The target is a DUF302 domain-containing protein from Burkholderiaceae.

Target sequence: MTTQPEPSAAPPSTALTLPSRHDFQTTVIRLKEALAASGITLFADIDQAAAAREAGMALRPTRLFLFGNPKAGTPVMVANPLAALELPLRAVIWEDDEHAVHLTYHDVTKTLGGVYRVDPSIYAPLSRMPGLLQRIVDED

Starting nanobody (VHH) sequence, numbered sequentially: QLQLVESGGGLVQAGGSLRLSCTASGSLNRMGWFRQGPGKEREFVAVIRLSDGKTYYVDSVKGRFTISRDNAKNTLYLQMNSLKSEDTAVYYCAALDVSDNRRYYWGKGTRVTVSS

Predicted complex (target, then binder):
């Protein structure tokens, strides 16, 4: 039996995952507090586990957040219209099989800089997000 | 054991004011107010960080609501001015315990109804 060639290698991972020391609900609350405190708009809060239940399926706690600021995102999309697939920014809070809580997001250097070839000076305002997200999952 | 007791809810006309109070026991890192409208999830309203007194508000209440705390009485307040029908909800006091796994503890809630 002949096998077909493997597809080309998957793109490098752009995801960064931070362990949270807080439980799932508290991590969600802290994310929303941090966005509000920083003047960042929460565009969407999608409870993927609830959506799965509505479809008759089970999914461990998983919540997707879309957030941003047009002042920061618009110059990026002017530089490369395809970057609109990655904006507004997103983060996922999820629970693993051992009930540990994680926050996963895309590294803008790898996505906007690497994949979409946007100049760092243009996406620089978005680069503050890792520090904000780290504080959400850690004790201050 | 951390306990949170809210008071001050009631019926008020649009444009009116109410002041909510929450008494708390224990060592606390953050205290805040959250609300849950009919058929909606509980949402963040305002938080005060007890280490430095910084306050944070959801955009829809900025300029209308003021969170404050009386440290001597261990009491959290929410002054709600220029109330709108959209502010109708059960309001919950919440606190983040410094000695715990950093989770929020919740009071039983106090109902606020804003009539047009």
């Amino acid at each position: 039996m002949t096998t077909q060639p493997e597809p080309s290698a998957a793109p490098p991972s752009t995801a960064l995952t931070l362990p949270s020391r807080h439980d799932f609900q508290t991590t969600v609350i802290r994310l929303k507090e941090a966005l509000a405190a920083s003047g960042i708009t929460l565009f969407a809060d999608i409870d993927q586990a609830a959506a799965a239940r509505e479809a008759g399926m089970a999914l461990r706690p998983t919540r997707l957040f879309l957030f941003g600021n047009p002042k920061a995102g618009t110059p990026v999309m002017v530089a490369n219209p395809l970057a609109a697939l990655e904006l507004p920014l997103r983060a996922v809070i999820w629970e693993d099989d051992e009930h540990a809580v994680h926050l996963t997001y895309h590294d803008v250097t790898k996505t906007l800089g690497g994949v979409y070839r946007v100049d760092p000076s243009i996406y620089a305002p978005l680069s503050r997000m890792p520090g904000l997200l780290q504080r959400i999952v850690d004790e201050d | 054991q951390l306990q949170l007791v809210e008071s001050g809810g009631g019926l008020v006309q649009a444009g009116g004011s109410l002041r909510l109070s929450c008494t708390a026991s224990g060592s606390l890192n953050r205290m805040g107010w959250f609300r849950q409208g009919p058929g909606k999830e509980r949402e963040f309203v305002a938080v005060i960080r007890l280490s430095d007194g910084k306050t944070y508000y959801v955009d829809s209440v900025k300029g209308r609501f003021t969170i404050s705390r009386d440290n001597a009485k261990n009491t959290l307040y929410l002054q709600m001015n220029s109330l709108k029908s959209e502010d109708t909800a059960v309001y919950y006091c919440a606190a983040l315990d410094v000695s715990d796994n950093r989770r929020y503890y919740w009071g039983k809630g106090t109902r606020v109804t804003v009539s047009s």

All structures and binding effects described here are computed predictions, not experimental measurements.

The first design carries Asn101Phe in the binder's CDR3, a mutation predicted to be inconsequential for binding. Asn101 only grazes target His22, whereas Phe101 rests against the target loop residues Arg21, His22 and Glu139 and forms a backbone hydrogen bond to His22. These added contacts bring no evident gain, and the starting design remains the baseline.

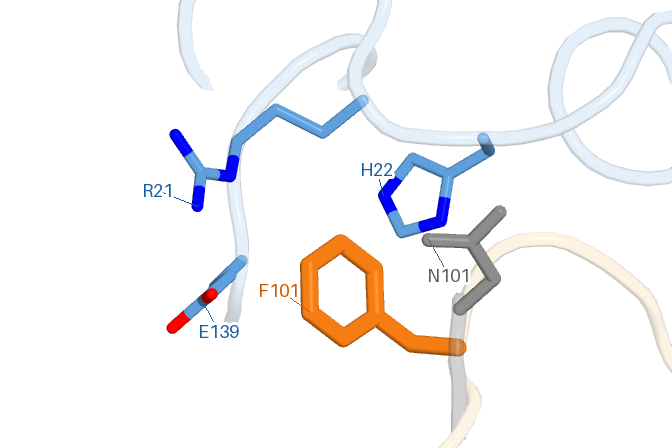
Asn101Phe, with the old side chain in gray, the new one in orange, and target Arg21, His22 and Glu139 in blue. Here and below, any dashes link polar atoms that lie close in one sampled model; some don't hold up in repeat predictions, and the text doesn't count them.

When Tyr104Phe, also in CDR3, is compared with the baseline, the predicted advantage goes to the baseline. Tyr104 lies along a target helix, where it forms a backbone hydrogen bond to Thr26, packs against Ile29 and hydrogen-bonds to Glu33. The variant cannot be placed reliably on the target. Phenylalanine keeps the ring and lacks only the hydroxyl, which suggests that the bond to Glu33 matters.

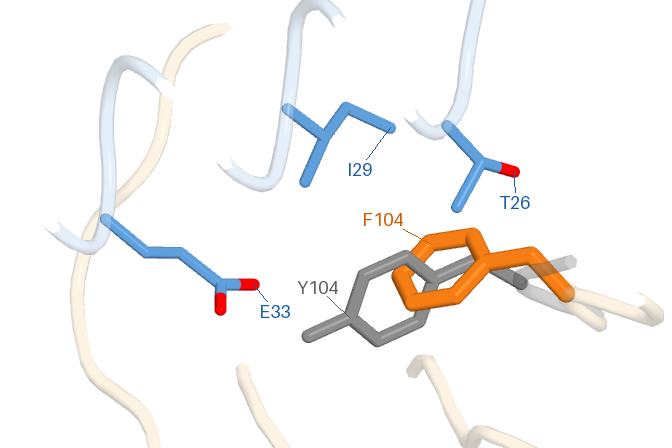
Tyr104Phe overlaid on the baseline pose, with target Thr26, Ile29 and Glu33.

The Tyr56His variant is predicted to bind less strongly. Tyr56, at the end of CDR2, sits against Ala37 in a target helix, but with histidine the binding mode is uncertain. An alanine methyl group offers a nonpolar surface, for which the more polar imidazole may be a poor partner.

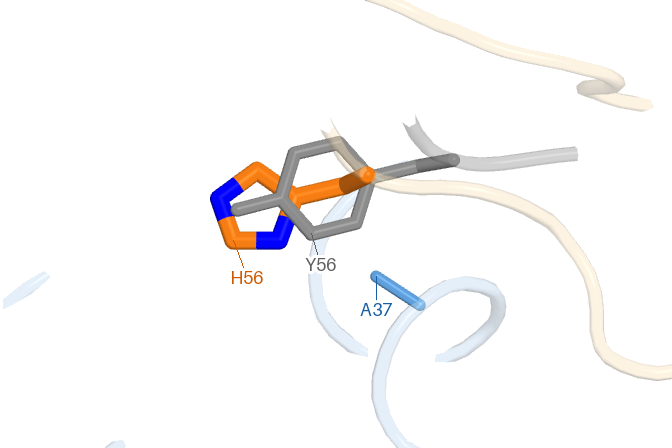
Tyr56His beside target Ala37.

Arg49Tyr/Arg102Tyr/Arg103Ser, spanning CDR2 and CDR3, is predicted to harm binding. In the baseline, Arg102 packs against target His22, while Arg49 just reaches target Asp140 and Arg103 brushes target Asp23 and Thr26. No dependable complex emerges for the variant. Removing three positive charges near acidic target loops could weaken electrostatic attraction, although the loss cannot be assigned to any one mutation.

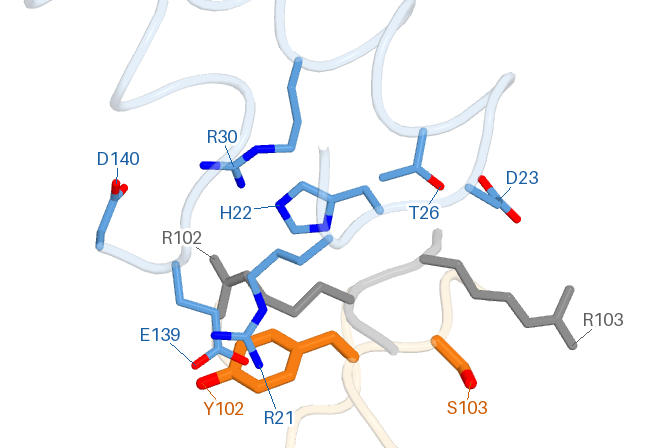
Arg102Tyr and Arg103Ser overlaid on the baseline pose, with target residues including His22, Asp23, Thr26 and Asp140.

Between the CDR1 mutation Arg30Ala and the baseline, the prediction favors the baseline. Binder Arg30 forms a salt bridge with target Glu33, though it also lies close to the like charge of the target's own Arg30. Alanine can make neither interaction, and the variant's placement is unresolved. The salt bridge appears to be worth more than any relief from repulsion.

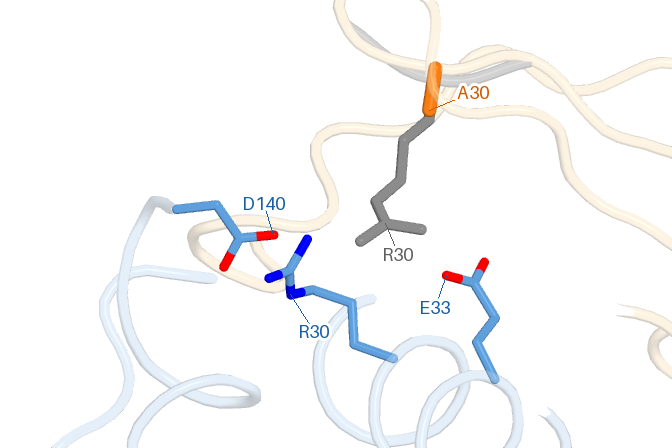
Binder Arg30Ala overlaid on the baseline pose, with target Arg30, Glu33 and Asp140.

The Tyr104Asn variant is expected to bind less strongly. It has no well-defined pose in which to trace the former contacts with target Thr26, Ile29 and Glu33. Asparagine can donate a hydrogen bond, but it is probably too short and polar both to cover Ile29 and to reach Glu33. Together with Tyr104Phe, this suggests that neither a ring nor a polar group suffices alone.

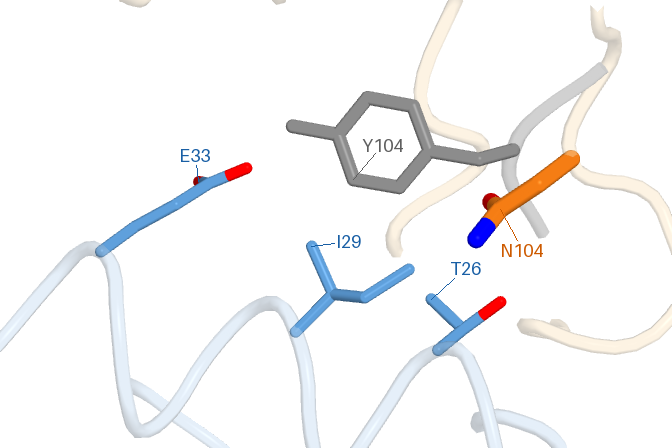
Tyr104Asn overlaid on the baseline pose, with target Thr26, Ile29 and Glu33.

Leu96Ile, near the start of CDR3, is predicted to benefit binding. Both side chains make only marginal contact with target Thr26 and Arg30, so the contacts do not explain the gain. One possibility is that the β-branched isoleucine helps set the shape of the loop. Leu96Ile is carried forward into the baseline.

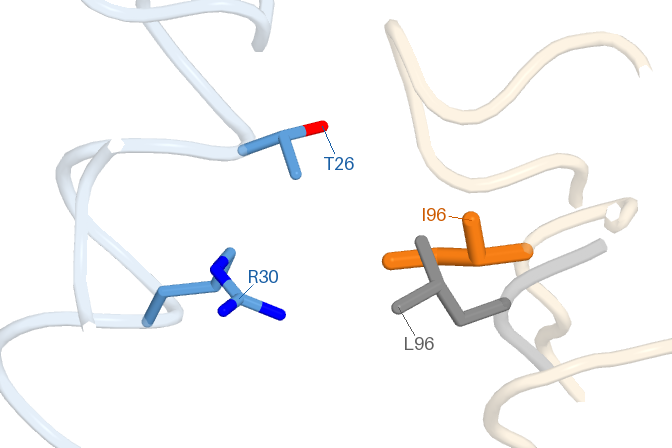
Leu96Ile near target Thr26 and Arg30.

Tyr104Gly against this new baseline gives a large predicted advantage to the baseline. Here Tyr104 packs against target Thr26 as well as Ile29 and keeps its hydrogen bonds to Thr26 and Glu33. The glycine variant finds no convincing position on the target. Deleting the side chain removes both ring and hydroxyl, and may also loosen the backbone that bonds to Thr26.

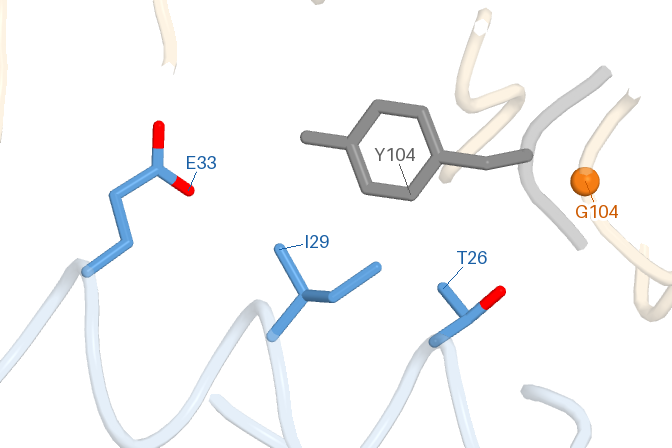
Tyr104Gly with target Thr26, Ile29 and Glu33.

The Asn101Gly variant is predicted to bind far less strongly. In the current baseline, Asn101 forms a backbone hydrogen bond to target His22, but with glycine the complex cannot be modelled with confidence. Glycine could in principle make that bond, and the very different phenylalanine is tolerated here. Added loop flexibility is therefore a likelier cause than loss of the asparagine amide.

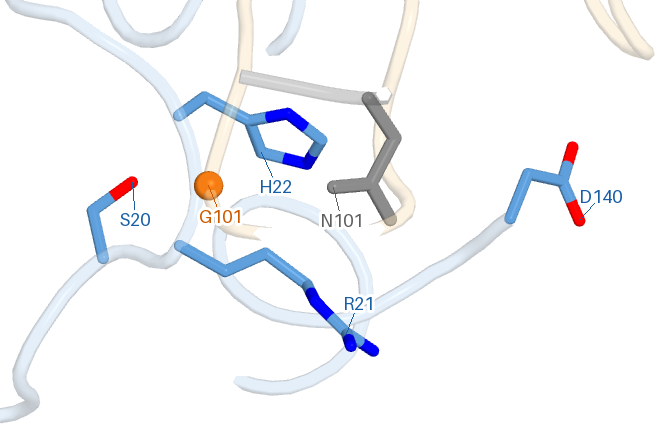
Asn101Gly overlaid on the baseline pose, with target Ser20, Arg21, His22 and Asp140.

For computed binding, the neighboring mutation Arg102Asn is very harmful. Arg102 lies against target His22 and Asp23, and its main chain hydrogen-bonds to that of Asp23. The variant yields no reliable arrangement. The short asparagine may cover too little of this target loop, although the effects of size and charge are not separated here.

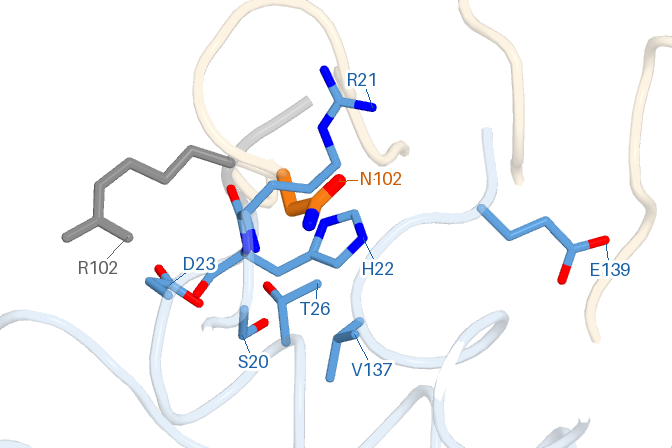
Arg102Asn overlaid on the baseline pose, with target residues including Arg21, His22, Asp23 and Glu139.

When Asn29Ser in CDR1 is set against the baseline, the predicted advantage goes to the variant. Asparagine and serine alike only skim Asp140 at the target's C terminus, leaving the improvement unexplained by contacts. The mutation is kept, and the baseline becomes Asn29Ser/Leu96Ile.

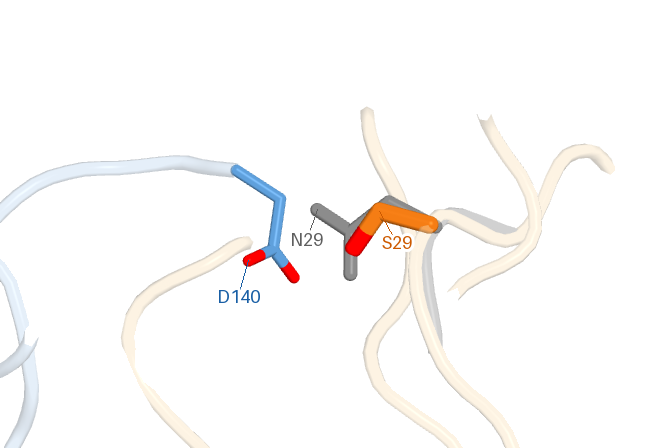
Asn29Ser near target Asp140.

The Lys54Ile variant, altered in CDR2, is expected to bind less strongly. Lys54 has no consistent target contact, whereas Ile54 meets target Ala37, and the binder shifts. Binder Arg30, Phe34 and Phe44 gain packing against target Glu33, Gln25 and Ile29, respectively. However, Phe44 leaves target Glu33 and Ala36, and binder Glu41 loses its salt bridge to target Arg63. The new hydrophobic contact seems to come at the expense of a better overall fit, so Lys54 stays.

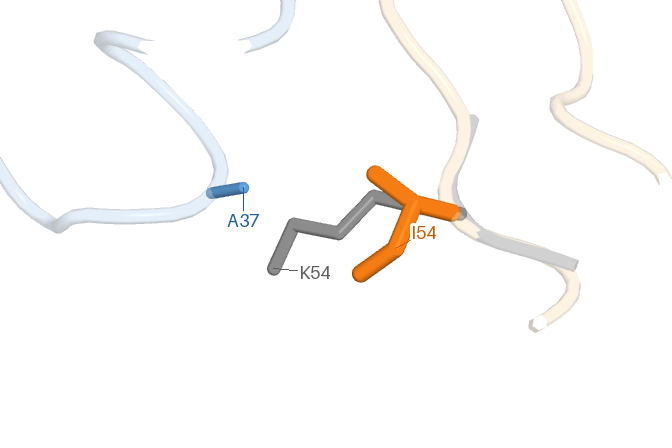
Lys54Ile beside target Ala37, with the baseline binder overlaid on the variant's pose.

Val47Leu, in the framework just before CDR2, is predicted to be very harmful to binding. Val47 presses against target Glu33, while the leucine variant has no trustworthy placement. Leucine is longer and branches farther from the backbone, so it may not fit where the framework meets the target helix.

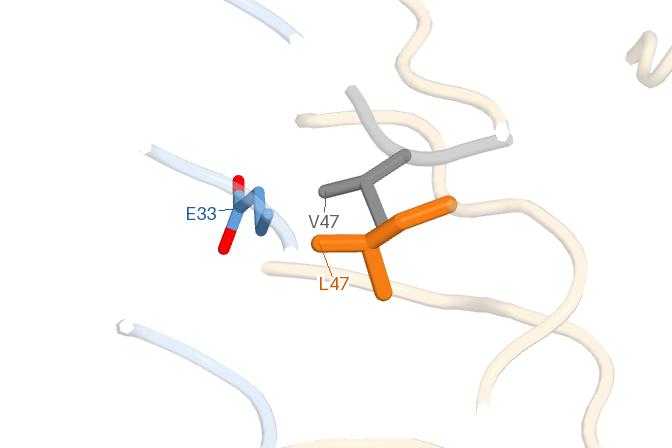
Val47Leu beside target Glu33.

For Tyr56Ile/Asn101Ser/Arg102Tyr versus the baseline, the computed advantage lies with the variant. Ile56 contacts target Ala36 and Ala37, where Tyr56 packs only against Ala37. Ser101 preserves the interactions that Asn101 makes in this baseline: a backbone hydrogen bond to target His22, and a hydrogen bond and packing with target Glu139. Tyr102 keeps the main-chain bond to target Asp23 and adds packing against His22 and Asp23, which Arg102 no longer shows in this baseline.

Better coverage of the target's alanine pair and of its His22 loop could both contribute, but no mutation is tested alone. Arg102Tyr also occurs in the unfavorable Arg49Tyr/Arg102Tyr/Arg103Ser design, which shows how little a combined result says about one component. All three mutations enter the baseline.

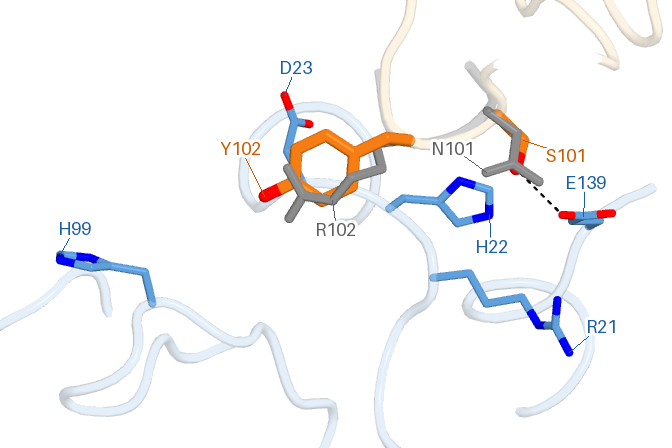
Arg102Tyr and Asn101Ser with target Arg21, His22, Asp23, His99 and Glu139.

The Arg103Asn variant is predicted to bind about as strongly as the baseline. Arg103 makes only glancing contact with target Asp23 and Thr26, whereas Asn103 packs against Asp23 and hydrogen-bonds to its backbone. Binder Tyr102 gains packing with target Arg21 and Glu139 and a backbone hydrogen bond to His22, while binder Ser101 loses its interactions with His22 and Glu139. The gains and losses along CDR3 appear to cancel, and the baseline is unchanged.

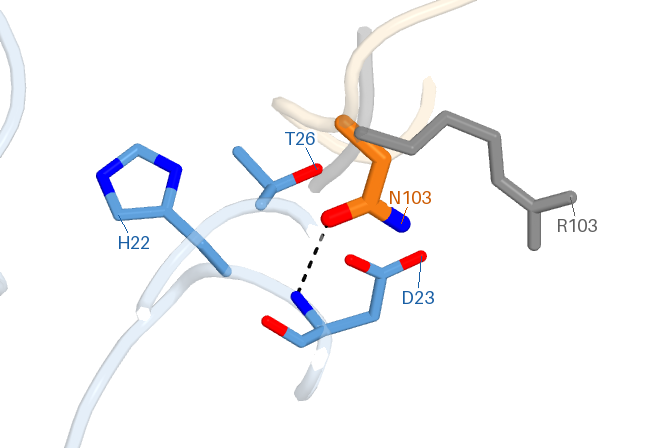
Arg103Asn with target His22, Asp23 and Thr26.

Val47Arg/Tyr102Lys/Tyr104Trp is predicted to harm binding severely. In the baseline, Val47 contacts target Glu33, Tyr102 covers target His22 and Asp23, and Tyr104 spans target Thr26, Ile29 and Glu33. The variant's binding geometry is undetermined. Arginine may be too large at position 47 despite its charge complementing Glu33, lysine gives up the ring at 102, and tryptophan adds bulk without the hydroxyl at 104. Their individual effects cannot be distinguished, and none is kept.

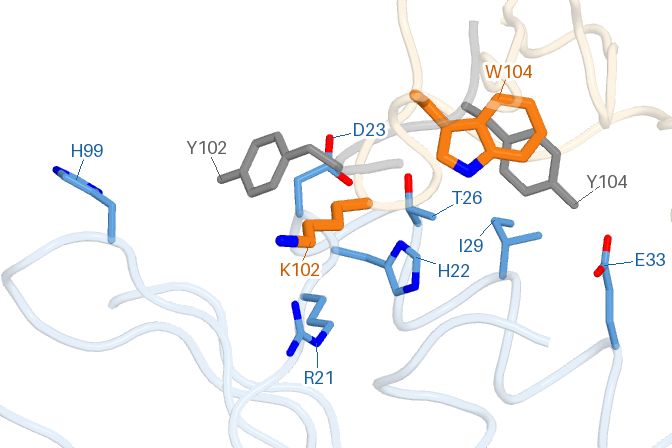
Tyr102Lys and Tyr104Trp with target residues including His22, Asp23, Thr26, Ile29 and Glu33.

The best design in the series is Asn29Ser/Tyr56Ile/Leu96Ile/Asn101Ser/Arg102Tyr. Its predicted binding is far better than that of the starting design, and its interface is modelled with confidence.

Final sequence: QLQLVESGGGLVQAGGSLRLSCTASGSLSRMGWFRQGPGKEREFVAVIRLSDGKTIYVDSVKGRFTISRDNAKNTLYLQMNSLKSEDTAVYYCAAIDVSDSYRYYWGKGTRVTVSS

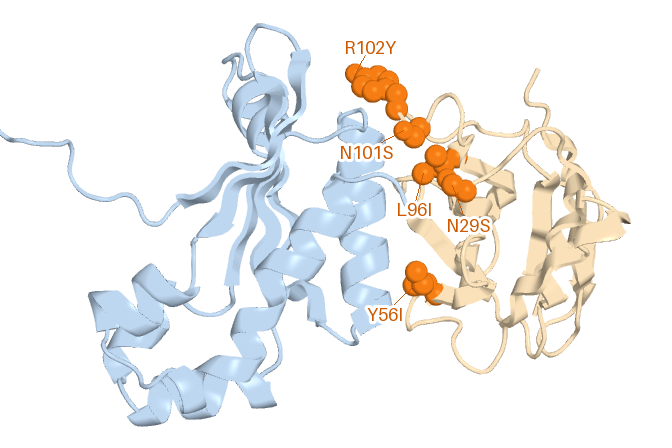
The final complex, with the target in pale blue, the binder in pale orange and side chains that differ from the start as orange spheres.

Overall, the predictions favor a binder that covers the target's helical face from Thr26 to Ala37 and surrounds Glu33. Binder position 104 is best served by tyrosine, whose ring packs along the helix while its hydroxyl can bond to Glu33. Position 30 favors arginine, which in the final model forms salt bridges with target Glu33 and Asp140, and position 47 favors the compact valine. Position 56 suits a side chain with a nonpolar surface, such as isoleucine, over target Ala36 and Ala37. Binder Phe34 and Trp106 against target Ile29, binder Phe44 against target Glu33 and Ala36, and the salt bridge from binder Glu41 to target Arg63 also form part of the modelled interface, although these positions are not varied.

At the target loops, the predictions favor CDR3 backbone hydrogen bonds to His22 and Asp23, supported by a non-glycine residue such as serine at binder position 101 and a large packing side chain such as tyrosine at 102. Binder Ile96 and Ser29 are preferred despite making little direct contact. The changes they disfavor are glycine at 101 or 104, the other tested replacements of Tyr104, alanine at 30, asparagine at 102, extra bulk at 47, histidine at 56 and isoleucine at 54, where a new local contact comes with a shift of the wider interface.